# An antibody Fv against a Biomphalaria glabrata GPCR family 2 domain

The binder covers a surface where a helix lies beside several loops, mixing exposed aromatic side chains with acidic ones. The target is a G-protein coupled receptors family 2 profile 1 domain-containing protein from Biomphalaria glabrata, possibly just one domain of it. Every structure and outcome here comes from computation, with no laboratory measurement.

Target sequence: ELIQILVAAAMTQVERIVHSMTVEQREKREQAILACTKAVYDIDPNEIFCNMTIDISCWPPTRANSTVAIQCFEHDGTNPKHKARRHCSENGIWSRIDFTDCFIEDPVVDPVM

Starting Fv: VH: DVKLVESGGGLVKLGGSLKLSCAASGFTFSNSVMSWVRQTPEKRLELVAVIYPDGNNKYYPDTVKGRFTISRDNAQNTLYLQMSSLKSEDTALYYCARGIYRMAGAMDYWGQGTTLTVSS VL: DVVMTQTPLSLPVSLGDQASISCRSSQSVDLLDQVTYLHWYLQKPGQSPKLLIYKASNRASGVPDRFSGSGSGTDFTLKISRVEAEDLGVYFCSQALFKPSTFGGGTKLEIK

Predicted starting complex, target first:
């Protein structure tokens, strides 16, 4: 009743997505997260900011009232050549992720006829 | 006109090998995620392999992993599926399909398919 | 693998009827509750599948407005407001969030 139900519910969607990634995609994600967590940020801890948050991607600590952009995570339904965006409110609360640009096709440079 | 044309299907004995090809035109092939999808005699659709634009990032479900190899030639606008150690359950109509980022990985164009029959 | 369950398996109709097809996934296919990776395909007799609806509710190019998709999370519906002869065939739902992408077993829309 107890542990089995919790285990079935506890595997987050992020864990399920990561589990289904290719080896190369997981490695790229791990490298990006490591780079994000190791970076030095110019954040004044006495000012309002949004804390670093890790889901599929790492969102760096970000000043209130500003928007950060990071590379779209690599998945067959998202374009890693573009960026996802997230806004930190004046109260230090993260917005929902703006995935709009992750679903943009690259321009056709030379159509194949 | 987006065009995908599969070829190379045929009759193969159990344990045999066969290579499928898909000729692509009418779009920028080198920017597209490409897939092989098969339709079984029971009309079920199953993903067989995915290859990403750079040609190095590939995915296979467990049912074919180790037996099938997807590859692409971006200069020739051609997708390939090398199949080996064929089993009777590999008998199917094999489609080449294009993935579209704007449509969250939906496959917006499919070829006509090429048939593989595996016999004993 | 994410199991996609379609109901009904066969849907006999008269031309001009409404039709409704259900698809249920074994897991949510909404990326972070924001983007739905649920798609519908139509395979007409003797043809390859063609994309009908993407991201649960968006019609692909050239798809008439009598087709509509709805739903989120795990429960999805495709509706046809007035069935025409060209709509006959097998409808498949599919999820593309988790690898491998998986398809429902199909719903055959056919004349009574």
């Amino acid at each position: 009743e107890l542990i089995q139900i919790l285990v079935a519910a506890a595997m987050t969607q992020v864990e399920r997505i990561v589990h289904s990634m290719t080896v190369e995609q997981r490695e790229k994600r791990e490298q990006a997260i490591l780079a994000c967590t190791k970076a030095v940020y110019d954040i004044d801890p006495n000012e309002i900011f949004c804390n670093m948050t890790i889901d599929i991607s790492c969102w760096p600590p970000t000043r209130a009232n500003s928007t950060v952009a990071i590379q779209c995570f690599e998945h067959d339904g998202t374009n890693p050549k573009h960026k996802a965006r997230r806004h930190c409110s004046e109260n230090g609360i993260w917005s929902r992720i703006d995935f709009t640009d992750c679903f943009i096709e690259d321009p056709v440079v030379d159509p194949v006829m | 006109d987006v065009k995908l044309v599969e070829s190379g299907g045929g009759l193969v004995k159990l344990g045999g090998s066969l290579k499928l090809s898909c000729a692509a035109s009418g779009f920028t092939f080198s920017n597209s995620v490409m897939s092989w999808v098969r339709q079984t005699p029971e009309k079920r659709l199953e993903l067989v392999a995915v290859i990403y634009p750079d040609g190095n990032n590939k995915y296979y479900p467990d049912t074919v992993k180790g037996r099938f190899t997807i590859s692409r030639d971006n200069a020739q606008n051609t997708l390939y599926l090398q199949m080996s150690s064929l089993k009777s359950e590999d008998t199917a109509l094999y489609y080449c399909a294009r993935g579209i980022y704007r449509m969250a990985g939906a496959m917006d164009y499919w070829g006509q398919g090429t048939t593989l029959t595996v016999s004993s | 693998d994410v199991v996609m369950t379609q109901t009904p398996l066969s849907l006999p109709v008269s031309l001009g009827d409404q039709a409704s097809i259900s698809c249920r996934s074994s897991q949510s296919v909404d990326l972070l509750d924001q983007v739905t990776y649920l798609h519908w395909y139509l395979q007409k007799p003797g043809q390859s599948p063609k994309l009908l609806i993407y991201k649960a509710s968006n019609r692909a190019s050239g798809v008439p407005d009598r087709f509509s998709g709805s739903g989120s999370g795990t429960d999805f519906t495709l509706k046809i407001s007035r069935v025409e002869a060209e709509d006959l065939g097998v409808y498949f739902c599919s999820q593309a969030l988790f690898k491998p992408s998986t398809f429902g077993g199909g719903t055959k829309l056919e004349i009574k």

Heavy and light chain residues carry the prefixes H: and L:, and target residues carry none. Numbering is sequential along each chain.

At the start, the light chain covers helical Q13, R16, I17 and S20, along with F73, F99 and F103. CDR-H3 lies against G77 to N79, F103 and E105. Each trial is compared with the parent sequence, the best design so far.

## Trial 1: Y to D at position H:59, I to P at H:100, Y to P at H:101, D to Y at L:33

The variant scores far below the parent sequence, and its placement is uncertain. Previously, H:Y59 touched T22, H:I100 touched E105, and H:Y101 covered G77 to N79. The backbones of H:Y101 and L:D33 hydrogen-bonded to E105 and R96, respectively. Proline lacks a backbone NH and restricts loop shape, so two in a row may disrupt CDR-H3, although no mutation is isolated.

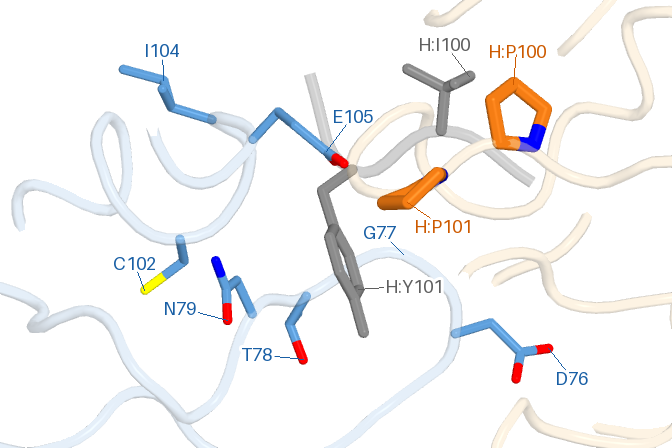
I to P at H:100 and Y to P at H:101 near G77 to N79 and E105, with old side chains gray, new ones orange and target residues blue. Each close-up shows one of several predicted models, with close polar atoms joined by dashes; the text counts only contacts that most of the models share.

## Trial 2: Y to M at position H:52, K to R at L:99

This pair is predicted to stabilize the complex and is carried forward. H:M52 keeps the tyrosine's contact with D76 and also reaches E74. L:R99 loses the backbone hydrogen bond to S20 but still touches it, still bonds to Q25, and adds a salt bridge to D76. Arginine's broad, charged tip plausibly suits this acidic loop, though either mutation could contribute. The gain comes despite H:D54 now lying near the like-charged E74.

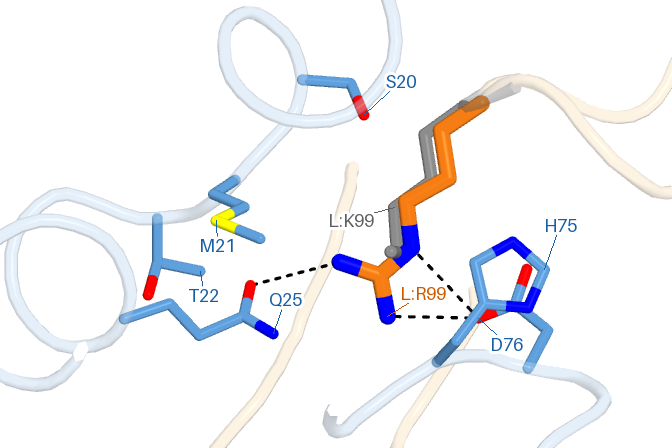
K to R at L:99 beside S20, Q25 and D76.

## Trial 3: Q to P at position L:27

Proline outperforms glutamine in silico and joins the parent sequence. The glutamine lay against R16 and hydrogen-bonded to it, whereas proline only grazes it. Elsewhere, H:I100 regains contact with E105. The local contacts do not explain the gain, but a stiffer CDR-L1 might.

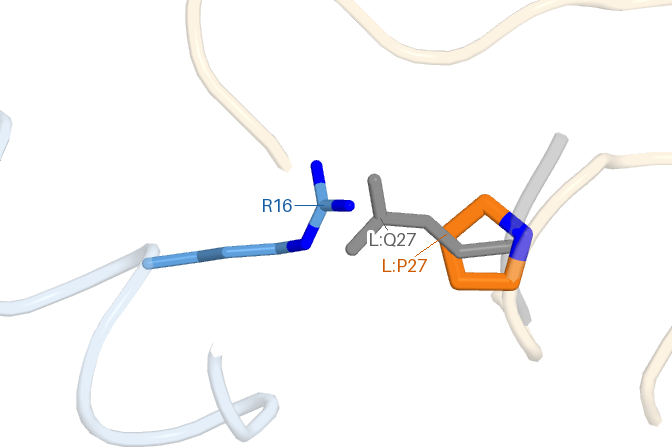
Q to P at L:27 beside R16.

## Trial 4: Y to H at position H:59, A to S at L:96

Together these are predicted to be deleterious. H:Y59 rests on S20 in the parent sequence, while the smaller histidine only brushes S20, T22 and Q25. Position L:96 stays at the edge of H75 with either side chain. Heavy chain contacts with E74, F103 and E105 are also lost.

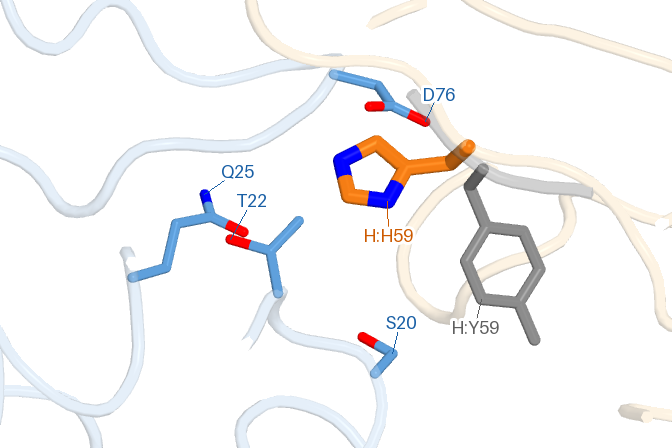
Y to H at H:59 near S20, T22, Q25 and D76.

## Trial 5: Y to H at position H:59

Alone, this mutation also scores below the parent sequence. Packing against S20 again fades, and H:V50, L:R99 and H:I100 lose packing against D76 or E105. With these neighbours, tyrosine's longer reach seems useful.

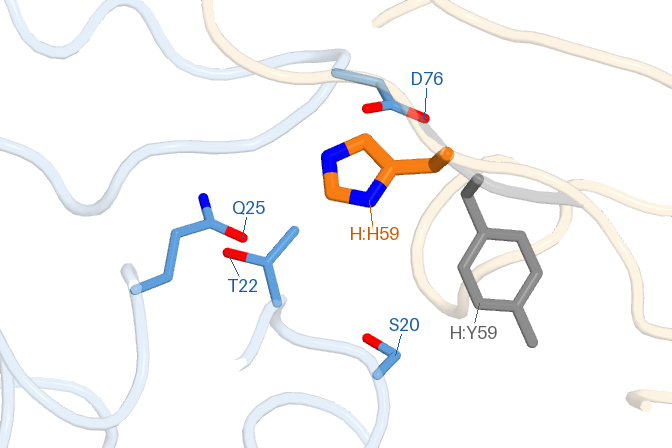
Y to H at H:59, shown with S20, T22, Q25 and D76.

## Trial 6: A to S at position L:96

The serine is predicted to be neutral and is not kept. Like alanine, it hardly reaches H75, and H:V50 slips off D76 at no evident cost. This points to the histidine as the main liability in trial 4.

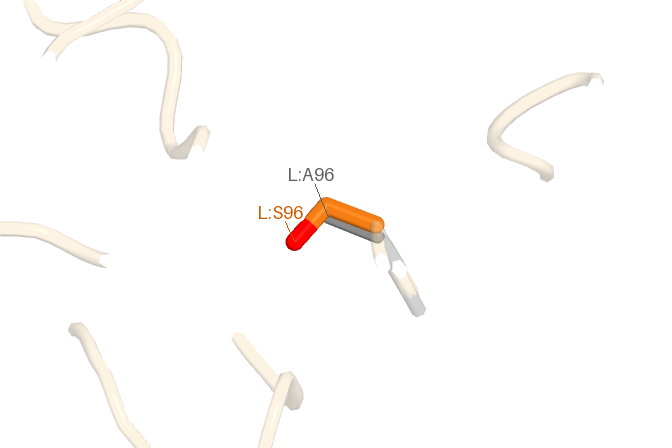
A to S at L:96, with no target residue close enough to draw.

## Trial 7: V to Q at position H:50, I to G at H:100, L to F at L:97, R to K at L:99

This set underperforms by a wide margin in silico, and the binder sits differently. Positions H:50 and H:100 lose their hold on D76 and E105. L:L97 lay against Q13 and I17 with a backbone hydrogen bond to H75, whereas phenylalanine rests on R16, S20 and H75. L:K99 merely skims T22, without the D76 salt bridge. The larger ring may fit poorly by the helix, but the four effects cannot be separated.

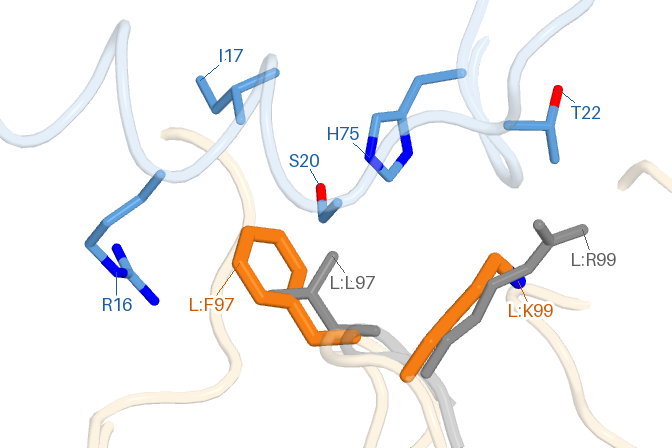
L to F at L:97 and R to K at L:99 near R16, I17, S20 and H75.

## Trial 8: Y to H at position H:59, L to Y at L:31

The pair is predicted to destabilize the complex. L:Y31 keeps leucine's contacts with F73 and F99 and extends to I17 and I56, while H:H59 again has little hold on S20. New hydrogen bonds form to Q13, E74 and H75, but one to Q25 disappears, as does packing against E74 and D106. The added aromatic contact does not rescue the histidine variant, and its own value remains unclear.

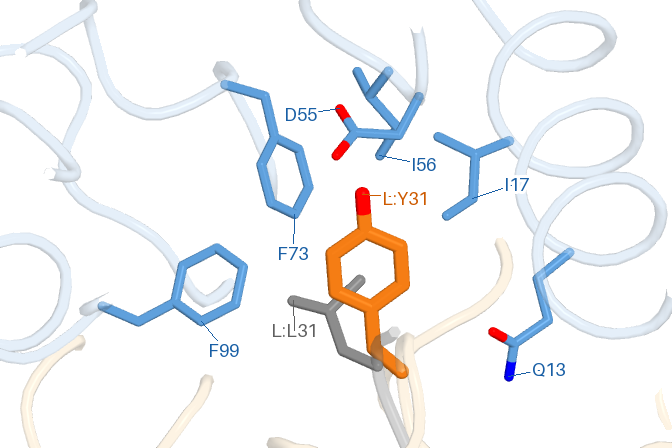
L to Y at L:31 among I17, I56, F73 and F99.

## Trial 9: Y to N at position H:101, R to Y at H:102, S to Q at L:28, Y to G at L:37

These mutations score far below the parent sequence and yield no reliable binding mode. H:Y101 had spanned D76 to N79, F103 and E105, and the H:R102 backbone bonded to F103 and E105. L:Y37 covered H75, G77 and F103, while L:S28 was peripheral. Removing both existing tyrosine rings may leave too little surface against the target's loops.

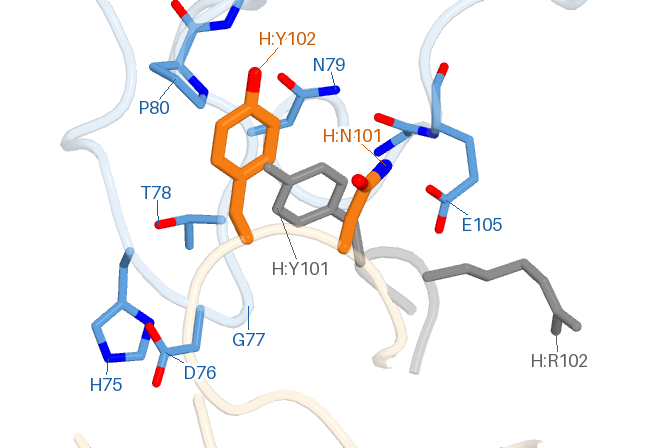
Y to N at H:101 and R to Y at H:102 near D76 to N79 and E105.

## Trial 10: V to S at position H:33

Serine underperforms valine in silico. Valine only grazed D76, and serine makes no lasting target contact. H:V50 and H:Y101 lose D76, and H:N31 loses D106, suggesting that the branched nonpolar side chain supports the surrounding loops.

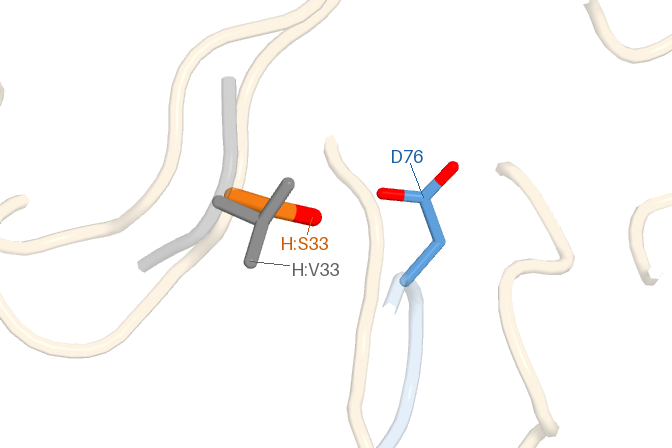
V to S at H:33 near D76.

## Trial 11: P to V at position L:27, D to L at L:30, L to I at L:32, R to K at L:99

The combination is predicted to be strongly deleterious. L:V27 remains marginal to R16, and both L:30 and L:32 keep their backbone hydrogen bonds to Q13. However, L:I32 lacks leucine's packing against D55 and F99, and L:K99 retains S20 but loses the D76 salt bridge. Those losses could matter, as could reversing the proline's possible stiffening of the loop.

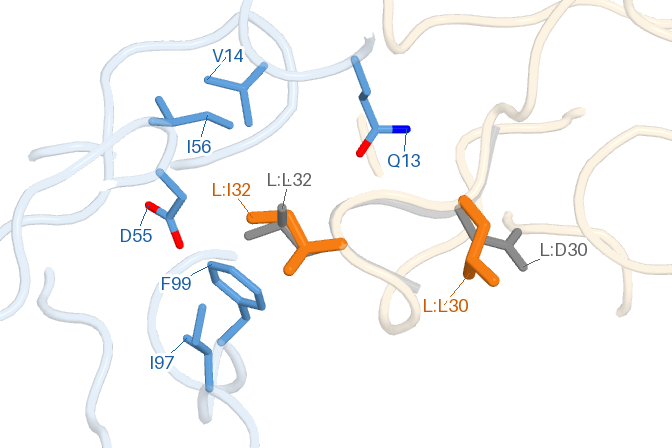
D to L at L:30 and L to I at L:32 near Q13, D55 and F99.

## Trial 12: T to Y at position H:28, Y to R at H:101, L to I at L:31, F to G at L:98

The variant scores far below the parent sequence, with no trustworthy placement. H:T28 was only near V108, but the others were central: H:Y101 on the loops, L:L31 on F73 and F99, and L:F98 on Q13, R16 and I17. Losing aromatic rings on both chains is a plausible cause.

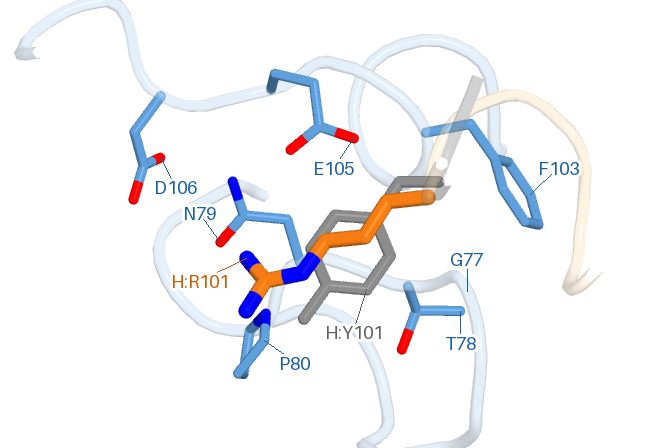
Y to R at H:101 near G77 to N79, F103 and E105.

## Trial 13: M to H at position H:52, Y to H at H:59, D to E at L:33, Y to L at L:37

These four are predicted to be beneficial and become the parent sequence. H:H52 replaces methionine's packing against E74 and D76 with a hydrogen bond to D76. L:E33 preserves the backbone bond to R96. H:H59 touches the target only lightly, and L:L37 gives up tyrosine's packing, just brushing H75.

Elsewhere, L:R99 adds a salt bridge to E74, H:N57 trades its Q25 hydrogen bond for one to E74, and the L:A96 backbone bonds to H75. H:D54 no longer crowds E74. Better polar pairing with the acidic loop may explain the gain, though no single mutation can be credited. The effect of H:H59 may be outweighed here or depend on its neighbours.

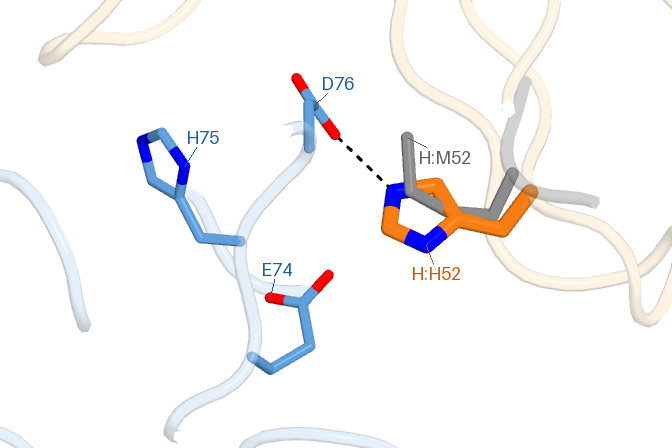
M to H at H:52 beside E74, H75 and D76.

## Trial 14: A to M at position H:104, G to D at H:105

The pair is predicted to destabilize the complex severely, leaving its arrangement unresolved. H:A104 had fitted against F103, with H:G105 close to D76 and G77. Methionine may be too bulky here, and aspartate may repel D76.

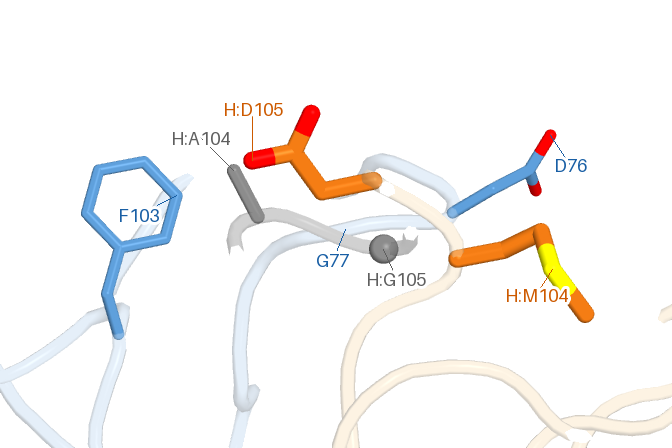
A to M at H:104 and G to D at H:105 near D76, G77 and F103.

## The final design and the target's preferences

The best design comes from trial 13 and scores far above the start, with a confidently modelled interface. It carries H:H52, H:H59, L:P27, L:E33, L:L37 and L:R99.

Final Fv: VH: DVKLVESGGGLVKLGGSLKLSCAASGFTFSNSVMSWVRQTPEKRLELVAVIHPDGNNKHYPDTVKGRFTISRDNAQNTLYLQMSSLKSEDTALYYCARGIYRMAGAMDYWGQGTTLTVSS VL: DVVMTQTPLSLPVSLGDQASISCRSSPSVDLLEQVTLLHWYLQKPGQSPKLLIYKASNRASGVPDRFSGSGSGTDFTLKISRVEAEDLGVYFCSQALFRPSTFGGGTKLEIK

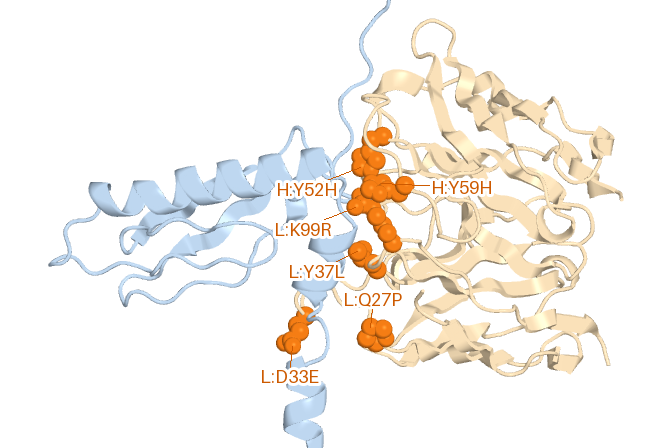
The final complex, with the target pale blue, the binder pale orange and side chains that differ from the start as orange spheres.

The predictions favor hydrogen bond donors and positive charge facing E74 and D76, supplied by H:H52, H:N57 and L:R99. They also favor retaining aromatic H:Y101 across the loops, L:F98 and L:L97 against the helix, and nonpolar L:L31 and L:V35 around F99. Backbone hydrogen bonds to Q13, H75, R96 and E105 complete the modelled interface.

Single mutations support proline at L:27, valine over serine at H:33, and tyrosine over histidine at H:59 unless other changes accompany it. Evidence from combined mutations is less specific. It argues against consecutive prolines in CDR-H3, replacing H:Y101, returning L:R99 to lysine, and adding bulk or negative charge at H:104 and H:105.